Reading the interface of a minibinder for a bacterial prolyl oligopeptidase family protein

Target, possibly a single domain of the protein: MGGSSVLTLIVRHPYLFDGAFSMNGTANHLEYENYQDYIQKGFGGAKAEIPLEYKNRSAEYWPERIIMPLSLTGGGQDTAVPPQSIARLAHVLEKMKRKVLYIFREEVGHGTLYDDARTGLEFALGLEPKKENDPKNQP

Starting binder, 71 residues: MKKKYKKVIVEASVSSDFIISLMEYALELLKERLPAASEDLQKQLDEFKKEVKKKGLKKASVTFVITRDLN

This is the structural model for those sequences.
Amino acid sequence: MGGSSVLTLIVRHPYLFDGAFSMNGTANHLEYENYQDYIQKGFGGAKAEIPLEYKNRSAEYWPERIIMPLSLTGGGQDTAVPPQSIARLAHVLEKMKRKVLYIFREEVGHGTLYDDARTGLEFALGLEPKKENDPKNQP
Amino acid sequence: MKKKYKKVIVEASVSSDFIISLMEYALELLKERLPAASEDLQKQLDEFKKEVKKKGLKKASVTFVITRDLN
């Protein structure tokens, strides 16, 4: 479940953080169906019982609250935490002209390439990456 | 009149070696440009390494708070 807690934290407490880096998380807990036994203990109930608590923890519904630089990674082969909600969130944030960096690797599963983690970390820290060999490709 | 601390949050749920390598990279980036942040991050990393060694952690879910220098 890495990365999902960061997304919830920054929408619930947008003024506590000056940058965020989230690896392979979900932005939509209403959509997400894996690990539900674990999640319902943490959220205080099943999705059907307390859907508002799931919505309030789903960053995709609160893009206006993401006011700090945010970097995200997602894997196209990730079946543990599918990347579709963070792709939608990143697209909305780009349209809003927010400082967002979405690194998507179609061939990667549930994980982040180390070079991408370096890039995401640099972005969240507000440090411009040096342009020696830019990663090409793909949201 | 409360001071507002600037914080960057990084959450990782990956191998402990990956986390250590990534945070050592962050230290390298910070040491000349943001030395107070580098010093603070080093303390957090040292505590994490002690925890990894003490408990034999192969995977961890951690939050690092990295403070930017304010001049």

The binder's first strand pairs with the target around Gly19 and Phe21, while its first helix lies against the target helix spanning Tyr114 to Leu125. All structures and binding effects here are computed predictions, not measurements. Every change is in the binder, and each mutant is built from and compared with the current lead, initially the starting design.

Q: Ile9 packs against target Val6, Phe17 and Ala20, Phe18 against target Tyr114 and Ala117, and Leu30 grazes target Leu127. Which way do I9D, F18H and L30Y together move predicted binding?

A: Sharply downward, with no reliable pose. Burying aspartate in Ile9's nonpolar surroundings is a plausible cause, though no change is tested alone.

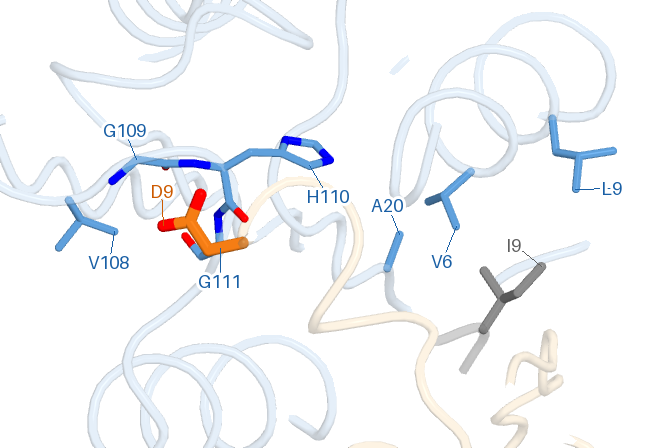
I9D overlaid on the earlier pose near target Val6, Leu9 and Ala20, with the old side chain gray, the new one orange and target residues blue. Only one of the repeated predictions is pictured each time, with dashes for its possible hydrogen bonds; only those that persist from model to model count as bonds in the text.

Q: Leu22 rests on target Tyr114, Ala117, Arg118 and Leu121; Tyr25 lies against target Arg118 and hydrogen-bonds to target Glu122. Do L22I and Y25R impair predicted binding?

A: Yes. Ile22 makes only glancing contact, and Arg25 loses the hydrogen bond while bringing positive charge near target Arg118. Looser packing and repulsion may both contribute.

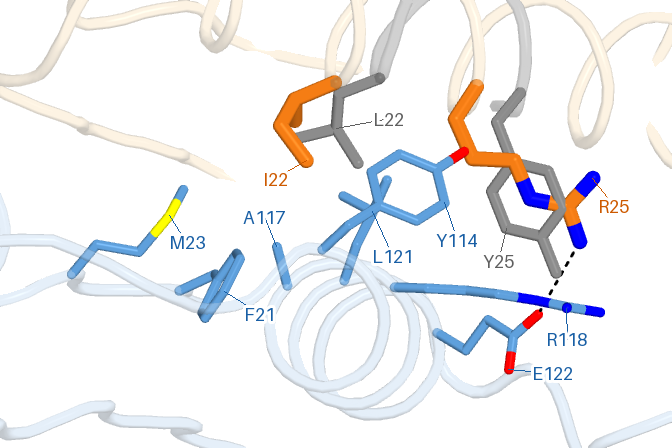
L22I and Y25R with target Tyr114, Arg118, Leu121 and Glu122.

Q: Ala12 touches target Met23, Leu29 meets target Glu122 and Leu127, and Arg33 brushes that leucine. What is expected of A12D, L29S and R33Q?

A: Probably diminished binding. Asp12 hydrogen-bonds to the backbone of target Met1 and Gln33 packs on target Leu127, but this apparently cannot offset the nonpolar contact lost at positions 12 and 29.

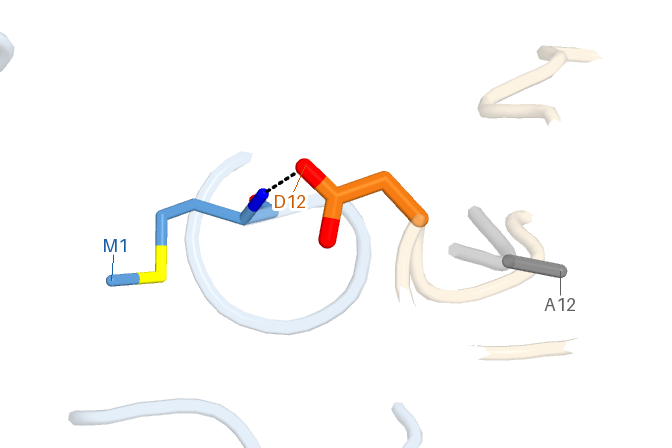
A12D near target Met1, with the old binder overlaid on the new pose.

Q: Val8 nestles against target Gly19, Ala124 and Leu125, Glu11 hydrogen-bonds to target Ser5 and Val6, and Leu22 sits on the target helix. With V8E, E11V and L22I, does the modelled binder hold on as well?

A: No, less well. Ile22 keeps its packing partners, so the likelier causes are Glu8 leaving its nonpolar patch and Val11 lacking glutamate's hydrogen bonds.

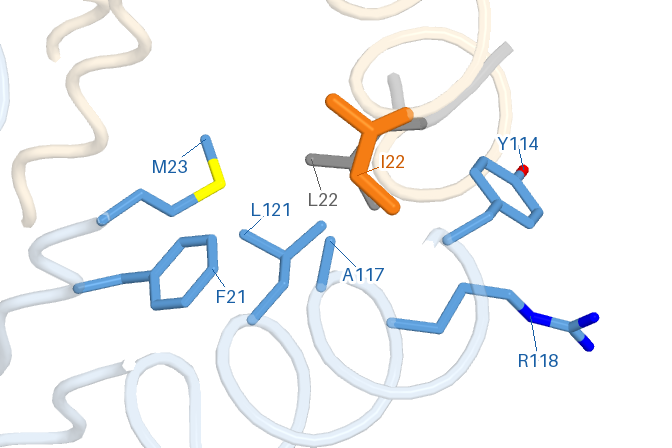
L22I with target Tyr114, Ala117, Arg118 and Leu121.

Q: Ser13 skims target Gly2, and Phe18 covers target Tyr114 and Ala117. In which direction do S13T and F18D shift predicted binding?

A: Upward, making this the current lead. Thr13 packs against target His110, and Asp18 still touches target Tyr114. Binder Val14 reaches target Thr112, and binder Lys59 hydrogen-bonds to the backbone of target His110. Closer seating on this loop may explain the gain, though neither change can claim it alone.

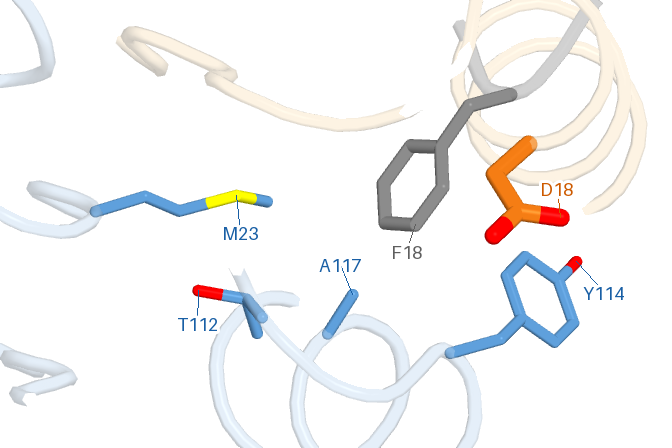
F18D with target Thr112, Tyr114 and Ala117.

Q: Leu22 fits among target Tyr114, Ala117, Arg118 and Leu121. Is modelled binding impaired by L22F?

A: Yes. The ring shifts toward target Phe21 and Met23, and binder Asp18, Tyr25 and Lys59 each lose a contact. The extra bulk probably disturbs how the helix sits.

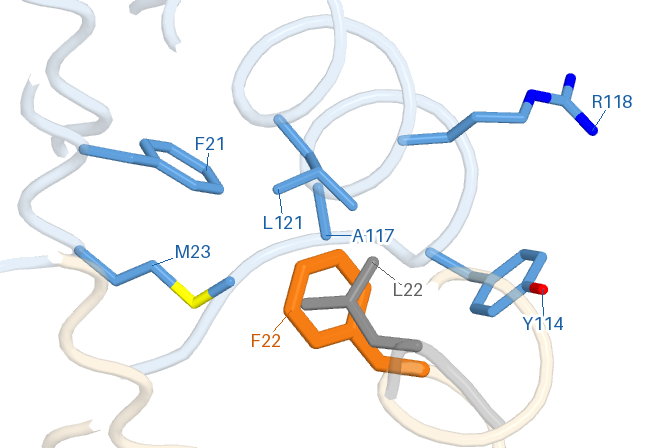
L22F with target Phe21, Met23, Ala117 and Leu121.

Q: Glu11 hydrogen-bonds to the backbone of target Ser4, Ser5 and Val6 and pairs, backbone to backbone, with target Phe21 and Met23. What is the expected outcome of E11Q?

A: Probably weaker binding. Gln11 merely rests against target Gly2 and Val6, without those bonds. A carboxylate likely suits the exposed backbone NH groups at the start of this target helix better than a neutral amide.

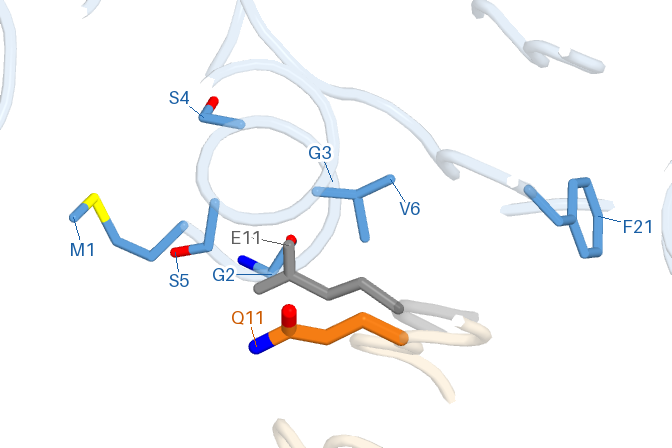
E11Q with target Gly2, Ser4, Ser5 and Val6.

Q: Lys7 makes backbone hydrogen bonds with target Asp18 and Gly19. Is the K7R mutant predicted to hold on as well?

A: Yes, about as well, and the current lead stays. Arg7 adds contacts with target Leu16 and Phe17 but loses the bond to target Gly19. This position seems to work mainly through its backbone.

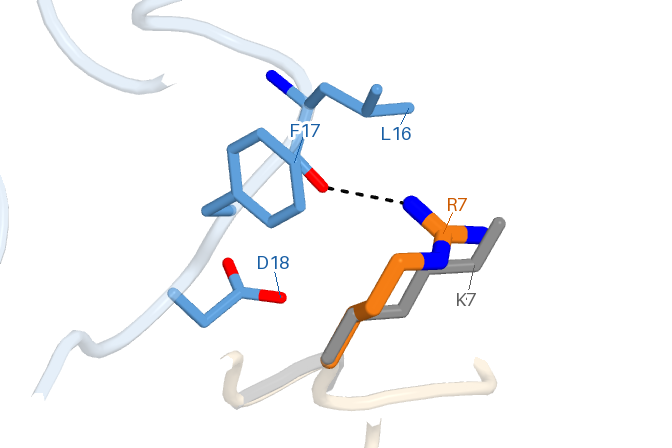
K7R with target Leu16, Phe17 and Asp18.

Q: Binder Asp18 leans on target Tyr114, while Ser61 and Arg68 only graze target Gly2 and Leu125, respectively. Which way does predicted binding go with D18N, S61T and R68F?

A: Upward, and all three carry forward in the current lead. Asn18 and Thr61 keep much the same contacts, Phe68 packs against target Leu125, and binder Arg33 settles on target Leu127. Better cover of these leucines is a plausible, though unisolated, reason.

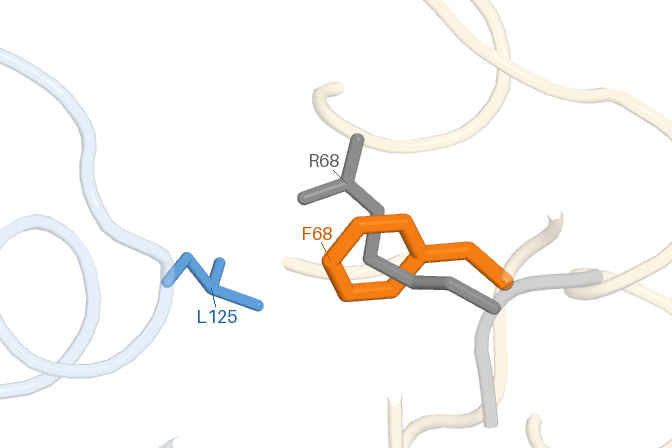
R68F with target Leu125.

Q: Ala26 lightly touches target Leu121. Does A26G impair predicted binding?

A: Not at all; it is enhanced, and this becomes the current lead. Gly26 still makes little contact, but binder Leu29 now reaches target Leu121. Glycine usually destabilizes helices, yet removing a methyl group here may let this one settle closer.

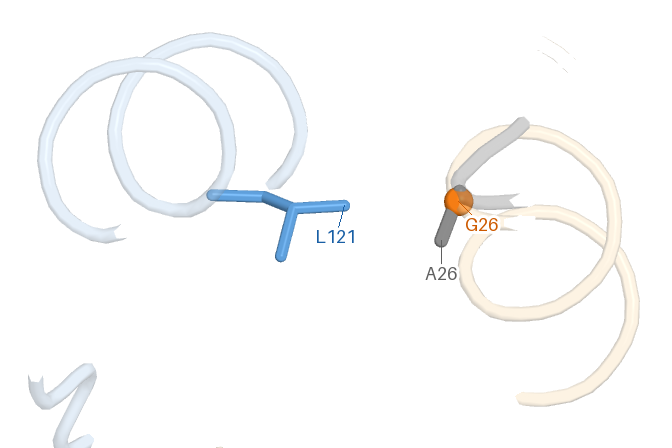
A26G with target Leu121.

Q: Ala12 sits against target Met23, and Leu22 spans target Tyr114, Ala117, Arg118 and Leu121. What is expected of A12Y with L22I?

A: Probably much weaker binding. Tyr12 still touches target Met23, but Ile22 loses target Arg118 and Leu121, and binder Ser21 and Tyr25 lose hydrogen bonds. The large ring, the branched isoleucine or both may push the helix out of place.

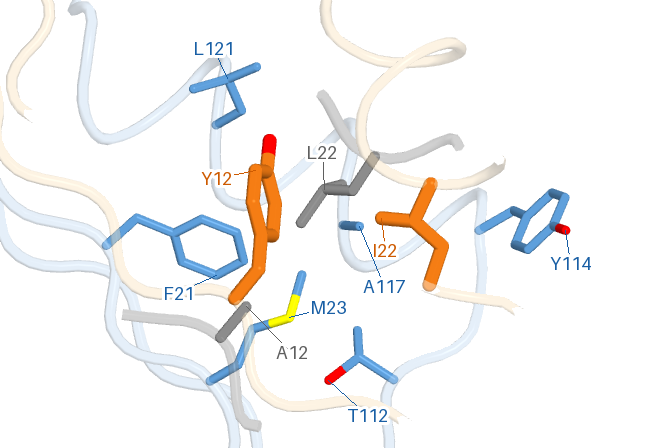
L22I and A12Y near target Met23, Tyr114 and Leu121, with the old binder overlaid on the new pose.

Q: Val65, on the second strand, brushes target Phe17. Does the modelled V65T mutant hold on as well?

A: Yes, about equally, so the current lead stands. Thr65 has no consistent target contact, suggesting that this position contributes little.

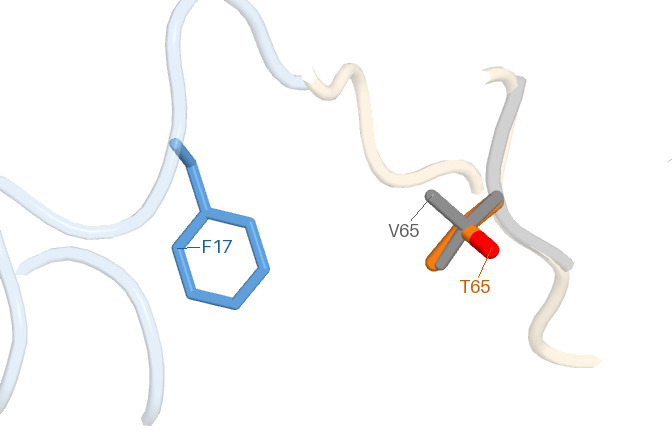
V65T with target Phe17.

Q: Val10 packs against target Phe21; Arg33 lies on target Leu127, bonds to the backbone of target Glu128 and sits near the like-charged target Lys130. Which way do V10K and R33M move predicted binding?

A: Steeply downward, leaving no dependable pose. A charged lysine against the aromatic ring is the likelier problem, although methionine also cannot make arginine's hydrogen bond.

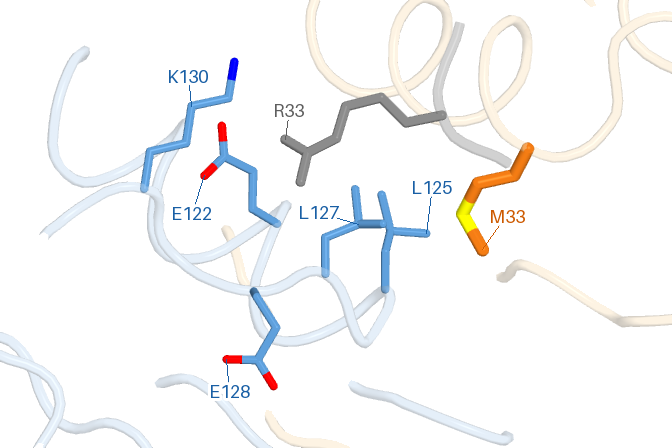
R33M overlaid on the earlier pose near target Leu127, Glu128 and Lys130.

Q: Ile9 contacts target Val6, Phe17 and Ala20, and Val10 meets target Phe21. Is predicted binding impaired by I9M and V10S?

A: Yes, severely, and no convincing pose emerges. Both changes remove beta-branched, nonpolar side chains, which probably support the strand's shape as well as its packing.

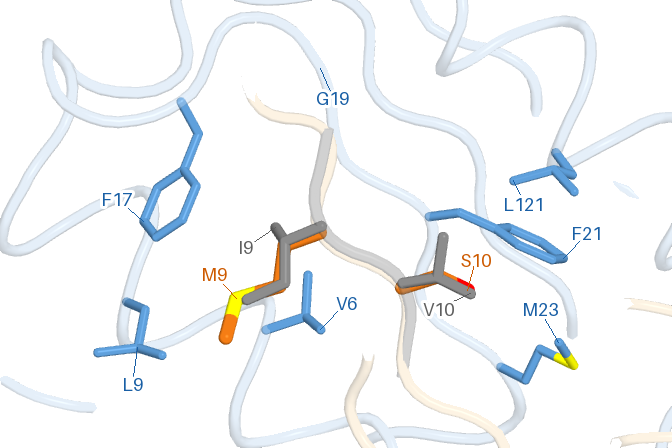
I9M and V10S with target Val6, Phe17 and Phe21.

Q: Glu11 bonds to the target backbone from Gly3 to Val6, Tyr25 to target Glu122, and Arg33 to target Glu128. What is expected of E11Y, Y25E and R33F?

A: Probably far weaker binding, as the pose becomes uncertain. Three hydrogen-bonding side chains are replaced at once, and Glu25 could repel target Glu122; their separate effects are unknown.

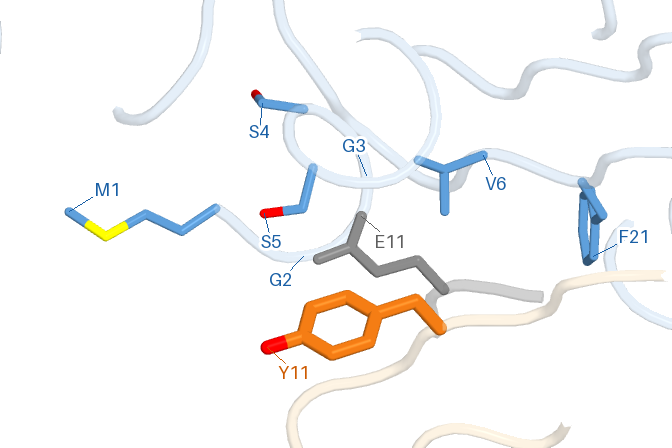
E11Y with target Gly3, Ser4, Ser5 and Val6.

Q: Tyr5 grazes target Asp18, Ser21 contacts target Tyr114, and Leu22 packs along the target helix. With Y5L, S21N and L22Q, is the binder predicted to hold on as well?

A: No, far less well. Leu5 remains marginal, Asn21 hydrogen-bonds to target Tyr114, and Gln22 bonds to the backbone of target Thr112 while abandoning target Ala117, Arg118 and Leu121. New polar bonds apparently cannot replace that packing, and binder Tyr25 loses its hydrogen bond too.

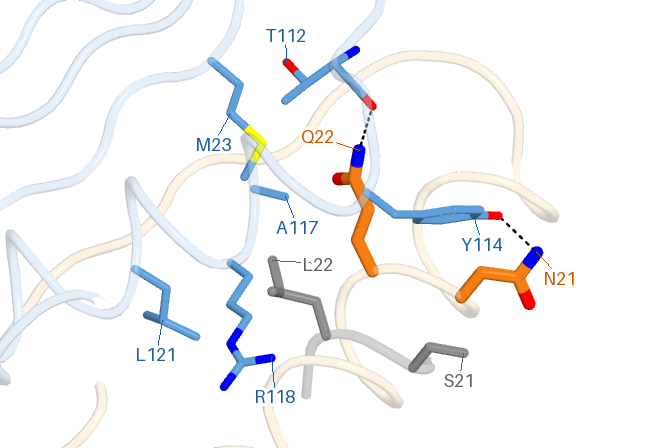
L22Q and S21N with target Thr112, Tyr114 and Leu121.

Q: Tyr25 lies along target Arg118 and hydrogen-bonds to target Glu122. In which direction does Y25L shift predicted binding?

A: Strongly downward. Leu25 packs against target Tyr114 and Arg118 but has no hydroxyl for target Glu122, and binder Asn18, Ser21 and Leu22 all lose contacts with target Tyr114. The tyrosine's ring and hydroxyl likely position the whole helix.

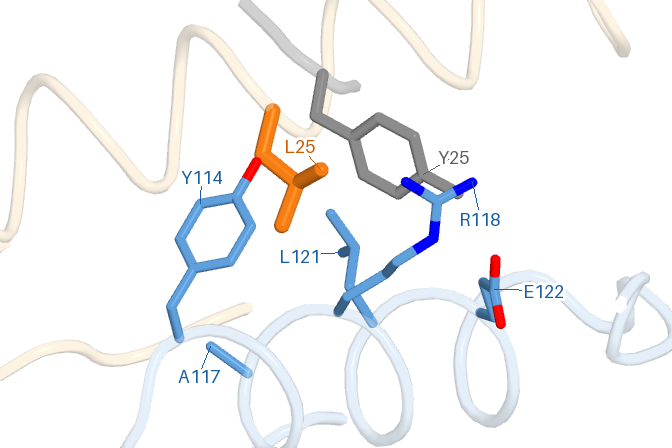
Y25L with target Tyr114, Arg118 and Glu122.

The best design carries S13T, F18N (by way of aspartate), A26G, S61T and R68F. It has a confidently modelled interface and is predicted to bind far better than the start.

Final binder: MKKKYKKVIVEATVSSDNIISLMEYGLELLKERLPAASEDLQKQLDEFKKEVKKKGLKKATVTFVITFDLN

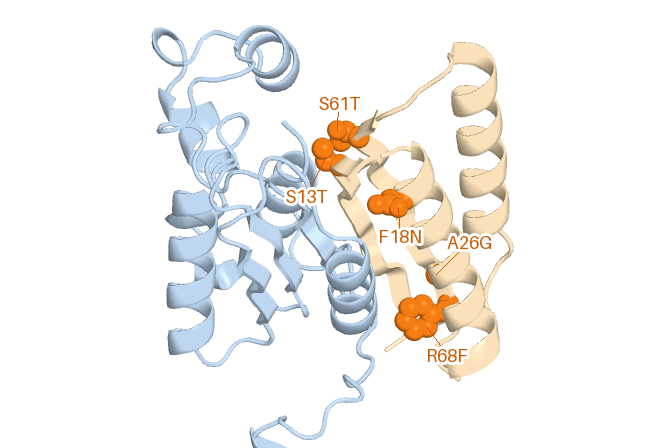
The final complex, with the target pale blue, the binder pale orange and side chains that differ from the start as orange spheres.

For this target, the predictions favor a strand paired along target Gly19 to Met23, with branched nonpolar side chains at binder positions 8 to 10, glutamate at 11 to cap the target's first helix, and a small residue at 12. On the binder helix, they favor leucine at 22, tyrosine at 25 to reach target Glu122, and glycine at 26 with Leu29 against target Leu121. Binder Thr13 beside target His110 and Phe68 on target Leu125 look useful, though each arrives with other changes, while positions 7 and 65 tolerate conservative swaps. The predictions argue against charged or polar groups in the nonpolar contacts, extra bulk at 22, and giving up the hydrogen bonds of binder Glu11 or Tyr25.